Researcher: The target is a stress responsive alpha/beta barrel protein from Actinomycetes.

Target sequence: MIVHTLLYKFPESAAKAEVDEFFSAMRKVAMGTGLVHRFDLKPHLALPADQGARGLTAATIVQFSTENLAALQKFSELPEVFDFITDWKARLDFEAAYANHEALDV

Starting binder: SVEMIKEMNAEYIEVMRPLFKKLKRLEKEDLEAAERLEEIMNKMREPHRSVMFYLMKKNGVWFLS

This is the structural model for those sequences.
Amino acid sequence: MIVHTLLYKFPESAAKAEVDEFFSAMRKVAMGTGLVHRFDLKPHLALPADQGARGLTAATIVQFSTENLAALQKFSELPEVFDFITDWKARLDFEAAYANHEALDV
Amino acid sequence: SVEMIKEMNAEYIEVMRPLFKKLKRLEKEDLEAAERLEEIMNKMREPHRSVMFYLMKKNGVWFLS
Repeated sequence: MIVHTLLYKFPESAAKAEVDEFFSAMRKVAMGTGLVHRFDLKPHLALPADQGARGLTAATIVQFSTENLAALQKFSELPEVFDFITDWKARLDFEAAYANHEALDV
Repeated sequence: SVEMIKEMNAEYIEVMRPLFKKLKRLEKEDLEAAERLEEIMNKMREPHRSVMFYLMKKNGVWFLS
């Protein structure tokens, strides 16, 4: 099981309702591919220490999982995924970072 | 190159961004006009994706974020 973890940052001009629409649409597209097993999303929990962060802080973390790396690669090659990312990047002008990793041991 | 492919997608995004702002405004003011603009925007998407997929496949580049 491979996890794709995303960290999103939105400009101040991005309306909360449109950000919520973005993540609702992302869940639908990702789960609709049939390649994604789980889709989890959580907001950043703010701390006073964030004011001194030397790196970036994100607004939202998203995690979804695929059976293996080949499935994640196949996901990246889907036209509906490309269209979703490109259109919403134009709408919200968000920044994202991601990592592909193994599921945590539990 | 990877940089050229990223730049080409960014250029498309910069063209589309003001159109999405106009679409959002029209959705509140005149739904028929919004639908007409969205149809035009949809026609722009497929040619861009087609060129990008050719370049991405040829160069082994993919977008996942």

All structures and binding effects here are computed, not measured.

The first round changes binder asparagine 9 to arginine. What happens?

Modeller: It is predicted to boost binding and becomes the running best. In the binder's first helix, Asn9 rests against target Phe82, whereas the longer arginine hydrogen-bonds to target Thr86, a plausible source of the gain.

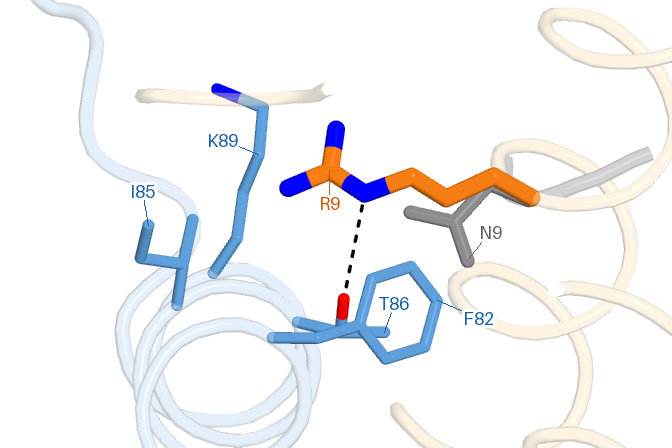
Asparagine 9 to arginine near target Phe82 and Thr86, with the old side chain gray, the new orange and target residues blue. Here and below, any dashes link polar atoms that lie close in one sampled model; the text goes by what most predictions agree on, which may be fewer bonds.

Researcher: Keeping Arg9, what about arginine 17 to proline and phenylalanine 53 to isoleucine?

Modeller: The pair is predicted to be severely damaging. Binder Arg17 loses its salt bridge to target Asp93 and its hydrogen bonds to the backbone of target Lys89 and Ala90. Proline may also distort the first helix. In the second, Ile53 retains target Phe82 but loses Glu77, Leu78 and Pro79. Either mutation could be responsible.

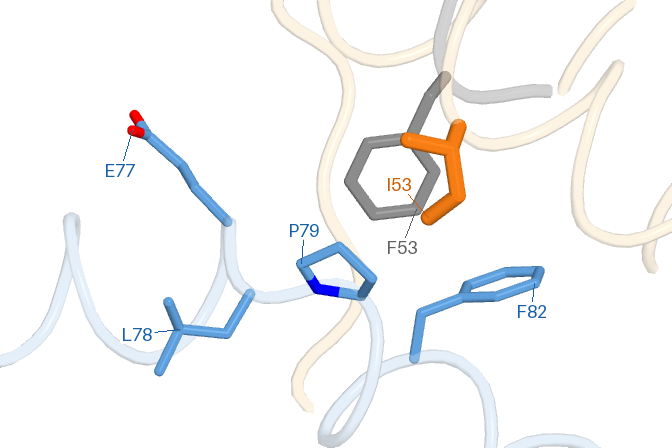
Phenylalanine 53 to isoleucine, with target Glu77, Leu78, Pro79 and Phe82.

Researcher: Tryptophan 62 to glutamine, in the binder's terminal loop?

Modeller: This is predicted to diminish binding sharply. Tryptophan lies against target Ser76 and Glu77. Glutamine hydrogen-bonds to Ser76's backbone but leaves Glu77, and binder Arg9 loses its hydrogen bond. A broad ring seems to matter here.

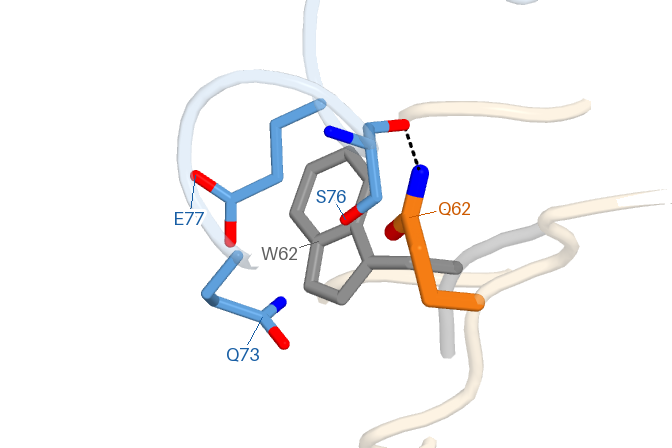
Tryptophan 62 to glutamine, with target Gln73, Ser76 and Glu77.

Researcher: Phenylalanine 20 to methionine, in the first helix?

Modeller: Predicted binding diminishes. The ring covers target Asp87, Ala90 and Arg91, while methionine misses Ala90. Binder Arg9 and Ile13 also lose target Thr86, suggesting that the rigid ring helps seat this helix.

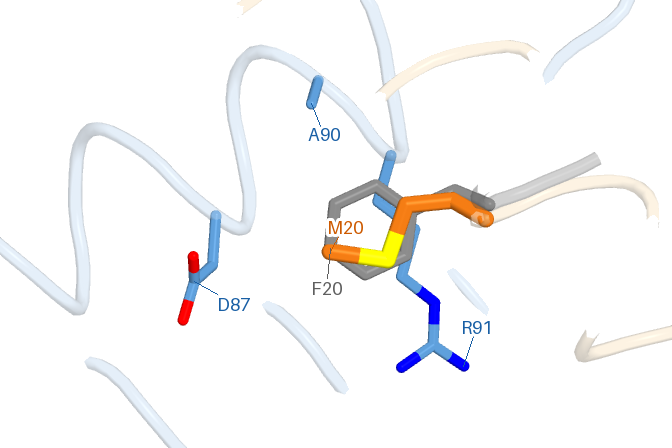
Phenylalanine 20 to methionine, with target Asp87, Ala90 and Arg91.

Researcher: Histidine 48 to phenylalanine, asparagine 59 to histidine, leucine 64 to isoleucine and serine 65 to asparagine?

Modeller: Together they are predicted to be damaging. Binder positions 48 and 64 keep their partners, 59 has no lasting contact, and Asn65 adds a hydrogen bond to target Ala96's backbone. Binder Trp62 loses target Ser76, but the contacts offer no clear explanation.

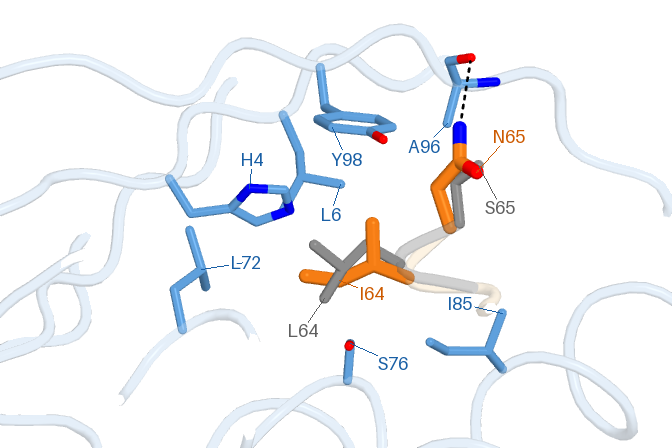
Leucine 64 to isoleucine and serine 65 to asparagine, with target Leu72, Ala96 and Tyr98.

Researcher: Histidine 48 to phenylalanine with arginine 49 to aspartate, both in the second helix?

Modeller: They are predicted to be tolerated, leaving the running best unchanged. Binder Phe48 still meets target Phe82. Asp49 replaces a salt bridge to target Asp83 with a like charge, which should be unfavorable. Phe48, or binder Arg9's new contact with Phe82, may compensate.

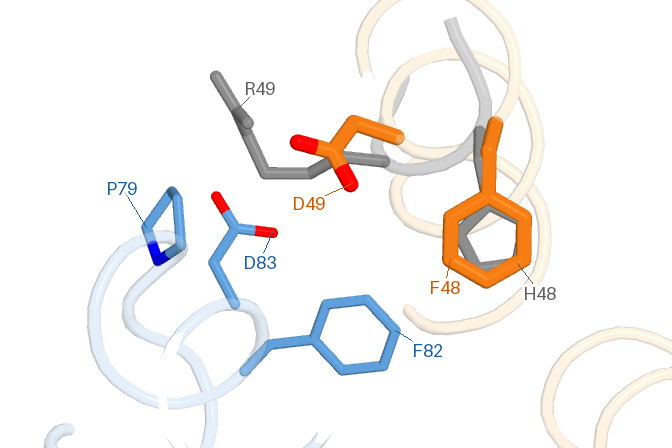
Arginine 49 to aspartate and histidine 48 to phenylalanine, with target Pro79, Phe82 and Asp83.

Researcher: Phenylalanine 53 to methionine and tryptophan 62 to tyrosine?

Modeller: This pair is predicted to be advantageous, and both carry forward. Binder Met53 keeps target Pro79 and Phe82, giving up Glu77 and Leu78. Tyr62 preserves a ring against target Ser76 and Glu77 and adds Gln73. Binder Tyr12 also gains a hydrogen bond to target Asp87. Neither mutation can be credited alone.

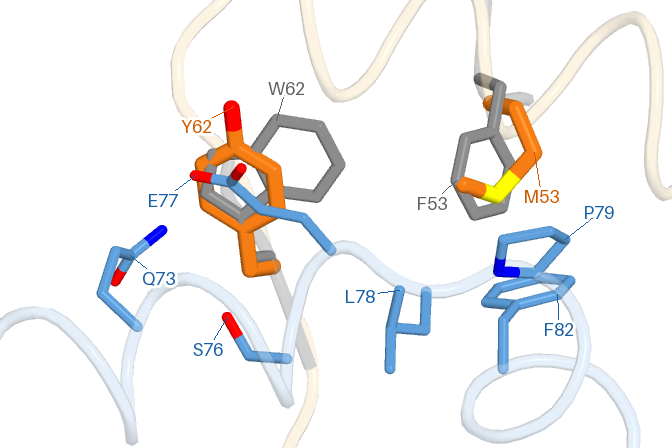
Phenylalanine 53 to methionine and tryptophan 62 to tyrosine, with target Gln73, Glu77, Pro79 and Phe82.

Researcher: Tyrosine 12 to asparagine and phenylalanine 20 to aspartate?

Modeller: Binding is predicted to diminish greatly. In the binder's first helix, Asn12 only grazes target Thr86 and loses the Asp87 hydrogen bond. Asp20 keeps only target Arg91. Losing both rings and adding negative charge near Asp87 probably loosens this helix.

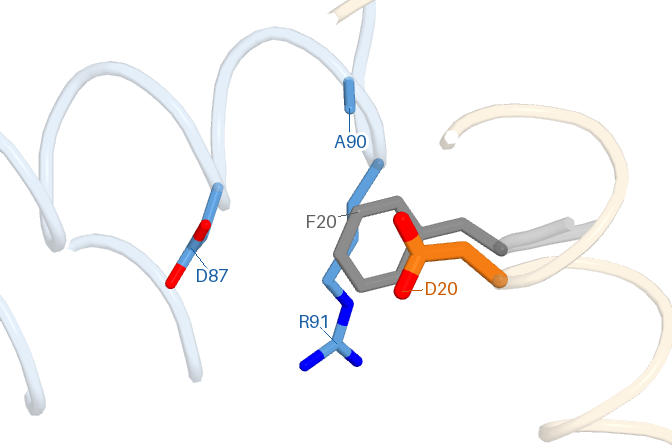
Phenylalanine 20 to aspartate, with target Asp87, Ala90 and Arg91.

Researcher: Tyrosine 12 to phenylalanine, isoleucine 13 to proline, methionine 53 to isoleucine and serine 65 to valine?

Modeller: The predicted damage is large, and no reliable bound arrangement emerges. Binder Ile13 normally nestles against target Thr86, Lys89 and Ala90. Proline could kink that helix, and Phe12 lacks tyrosine's hydrogen-bonding hydroxyl, but the cause is uncertain.

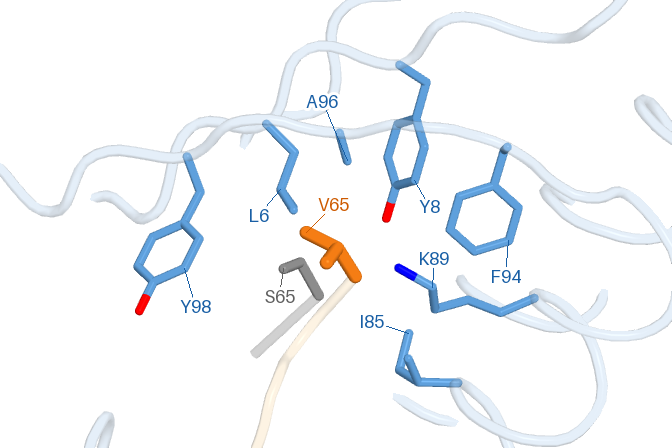
Serine 65 to valine, with target Leu6, Ala96 and Tyr98.

Researcher: Arginine 25 to lysine, alanine 33 to glutamate, proline 47 to serine and histidine 48 to phenylalanine?

Modeller: These are predicted to boost binding, and all join the running best. Only position 48 steadily touches the target, at Phe82 both before and after, so contacts don't explain the gain. Removing proline may steady the second helix, and phenylalanine may better suit its aromatic partner.

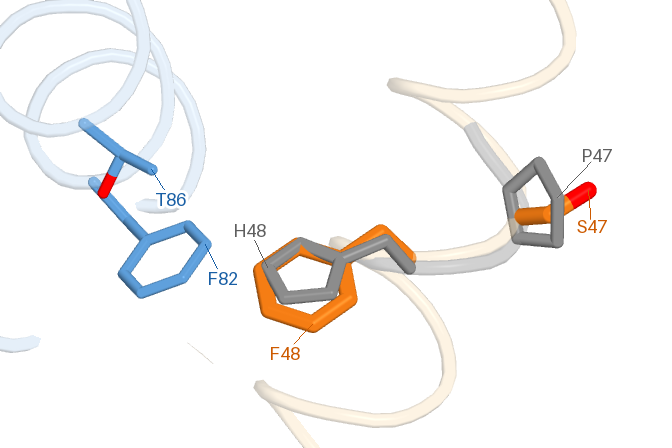
Histidine 48 to phenylalanine and proline 47 to serine, with target Phe82 and Thr86.

Researcher: Tyrosine 12 to lysine, phenylalanine 20 to methionine, methionine 56 to tyrosine and phenylalanine 63 to tryptophan?

Modeller: That set is predicted to be highly damaging, leaving the binder's placement uncertain. It removes the rings beside target Asp87 and enlarges side chains facing target Phe82, possibly crowding it. Met20 is already unfavorable alone.

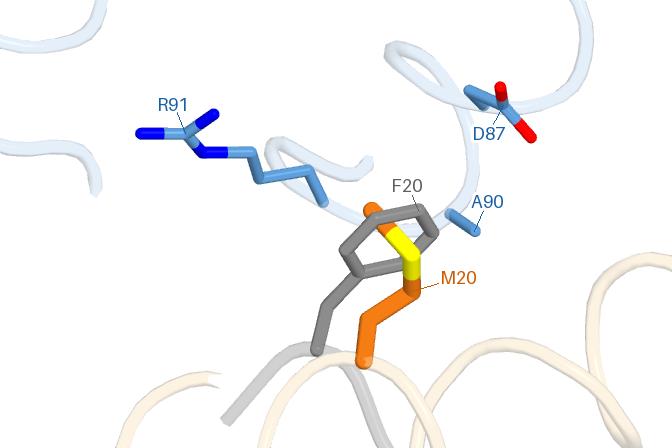
Phenylalanine 20 to methionine, with target Asp87, Ala90 and Arg91.

Researcher: Arginine 17 to valine, methionine 52 to arginine, methionine 56 to leucine and serine 65 to arginine?

Modeller: Predicted binding diminishes steeply, with no dependable model of the complex. Valine cannot reproduce binder Arg17's salt bridge to target Asp93, and Arg52 may push charge into the hydrophobic cluster around target Phe82.

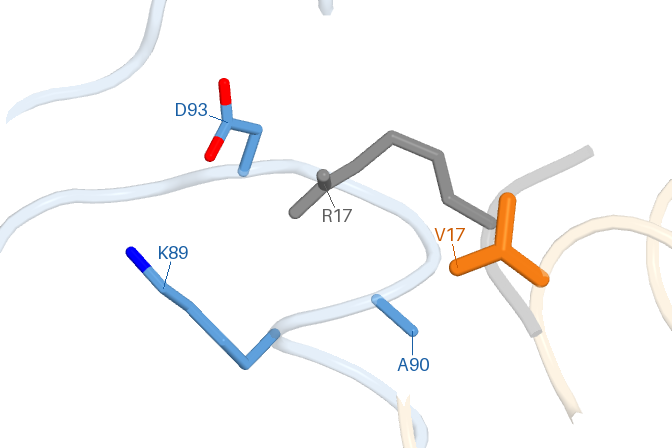
Arginine 17 to valine, with target Lys89, Ala90 and Asp93.

Researcher: Isoleucine 5 to methionine, serine 47 to glycine, tyrosine 62 to tryptophan and serine 65 to aspartate?

Modeller: They are predicted to diminish binding, though the contacts don't show why. Binder positions 5 and 47 stay off the interface, Trp62 keeps tyrosine's partners, and Asp65 still meets target Tyr98. Glycine might destabilize the second helix.

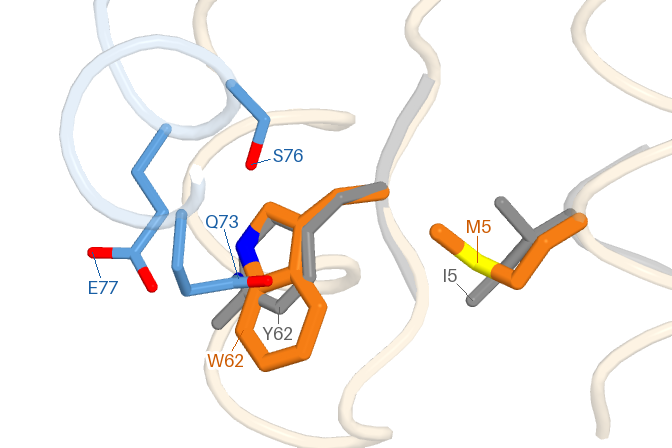
Tyrosine 62 to tryptophan and isoleucine 5 to methionine, with target Gln73, Ser76 and Glu77.

Researcher: Methionine 44 to glutamate?

Modeller: It is predicted to be neutral and is not kept. Neither side chain at this second-helix position steadily touches the target, which probably explains the tolerance.

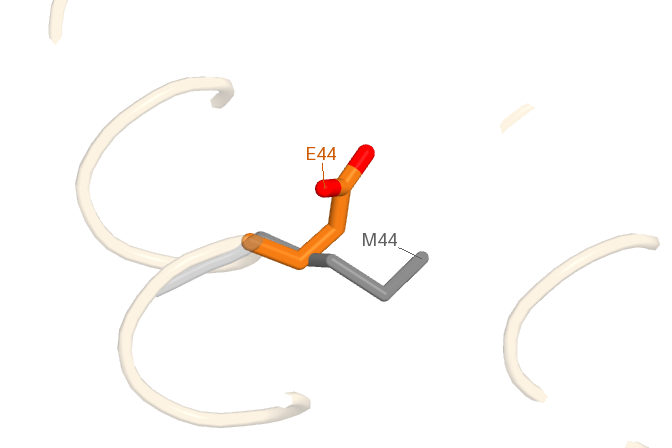
Methionine 44 to glutamate, with no target residue near enough to draw.

Researcher: Arginine 17 to valine, lysine 24 to histidine, arginine 45 to lysine and leucine 64 to isoleucine?

Modeller: This combination is predicted to be very damaging. Binder Val17 touches target Ala90 but loses arginine's hydrogen bonds and salt bridge, while His24 loses the bridge to target Glu18. Binder Lys45 preserves the bridge to target Asp87 and Ile64 keeps its partners, although Tyr12's hydrogen bond disappears. The lost polar links are plausible causes.

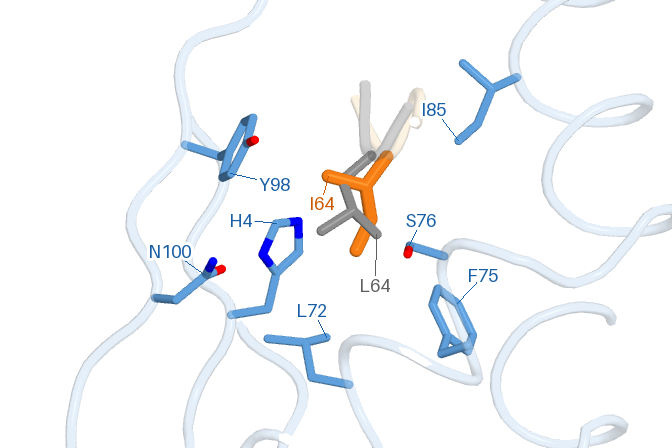
Leucine 64 to isoleucine, with target His4, Leu72, Phe75 and Tyr98.

Researcher: Arginine 9 to alanine, tyrosine 12 to asparagine, arginine 45 to valine and leucine 64 to methionine?

Modeller: These are predicted to diminish binding drastically, and the binder cannot be placed reliably. The shorter side chains at 9, 12 and 45 presumably forfeit their polar links to target Thr86 and Asp87. Met64's share is unknown.

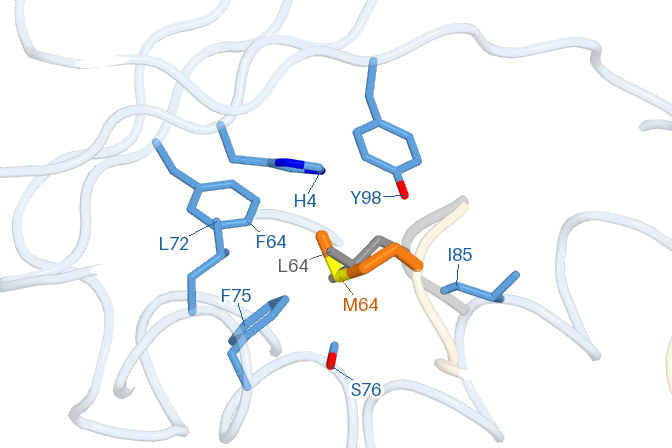
Leucine 64 to methionine, with target His4, Leu72, Phe75 and Tyr98.

Researcher: Which design is best overall?

Modeller: The design from round ten, predicted to bind far better than the start. It carries Arg9, Lys25, Glu33, Ser47, Phe48, Met53 and Tyr62.

Final binder: SVEMIKEMRAEYIEVMRPLFKKLKKLEKEDLEEAERLEEIMNKMRESFRSVMMYLMKKNGVYFLS

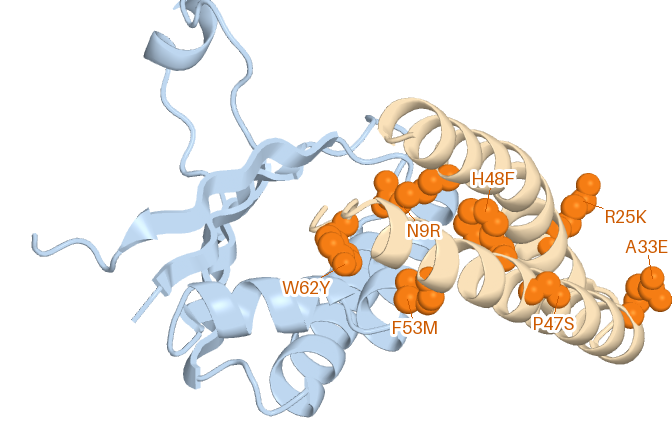
The final complex, with the target pale blue, the binder pale orange and side chains that differ from the start as orange spheres.

Researcher: What does this target want from a binder?

Modeller: The predictions favor hydrophobic side chains around target Phe82, supplied by binder Phe48, Met52, Met53, Met56 and Phe63. In the binder's loop, they favor an aromatic at 62, while Leu64 sits among target His4, Leu72, Phe75 and Tyr98.

Along the binder's first helix, they favor Ile13 and Phe20 against target Ala90, with Arg9 and Tyr12 hydrogen-bonding to target Thr86 and Asp87. Positive binder residues Arg17, Lys24, Arg45 and Arg49 pair with target Asp93, Glu18, Asp87 and Asp83 respectively, though Arg49 appears replaceable alongside Phe48.

The clearest thing to avoid is losing the ring at binder position 20 or 62. Combined mutations also argue, less directly, against proline or glycine within the helices, shortening Tyr12 or Arg17, and putting charge at position 52.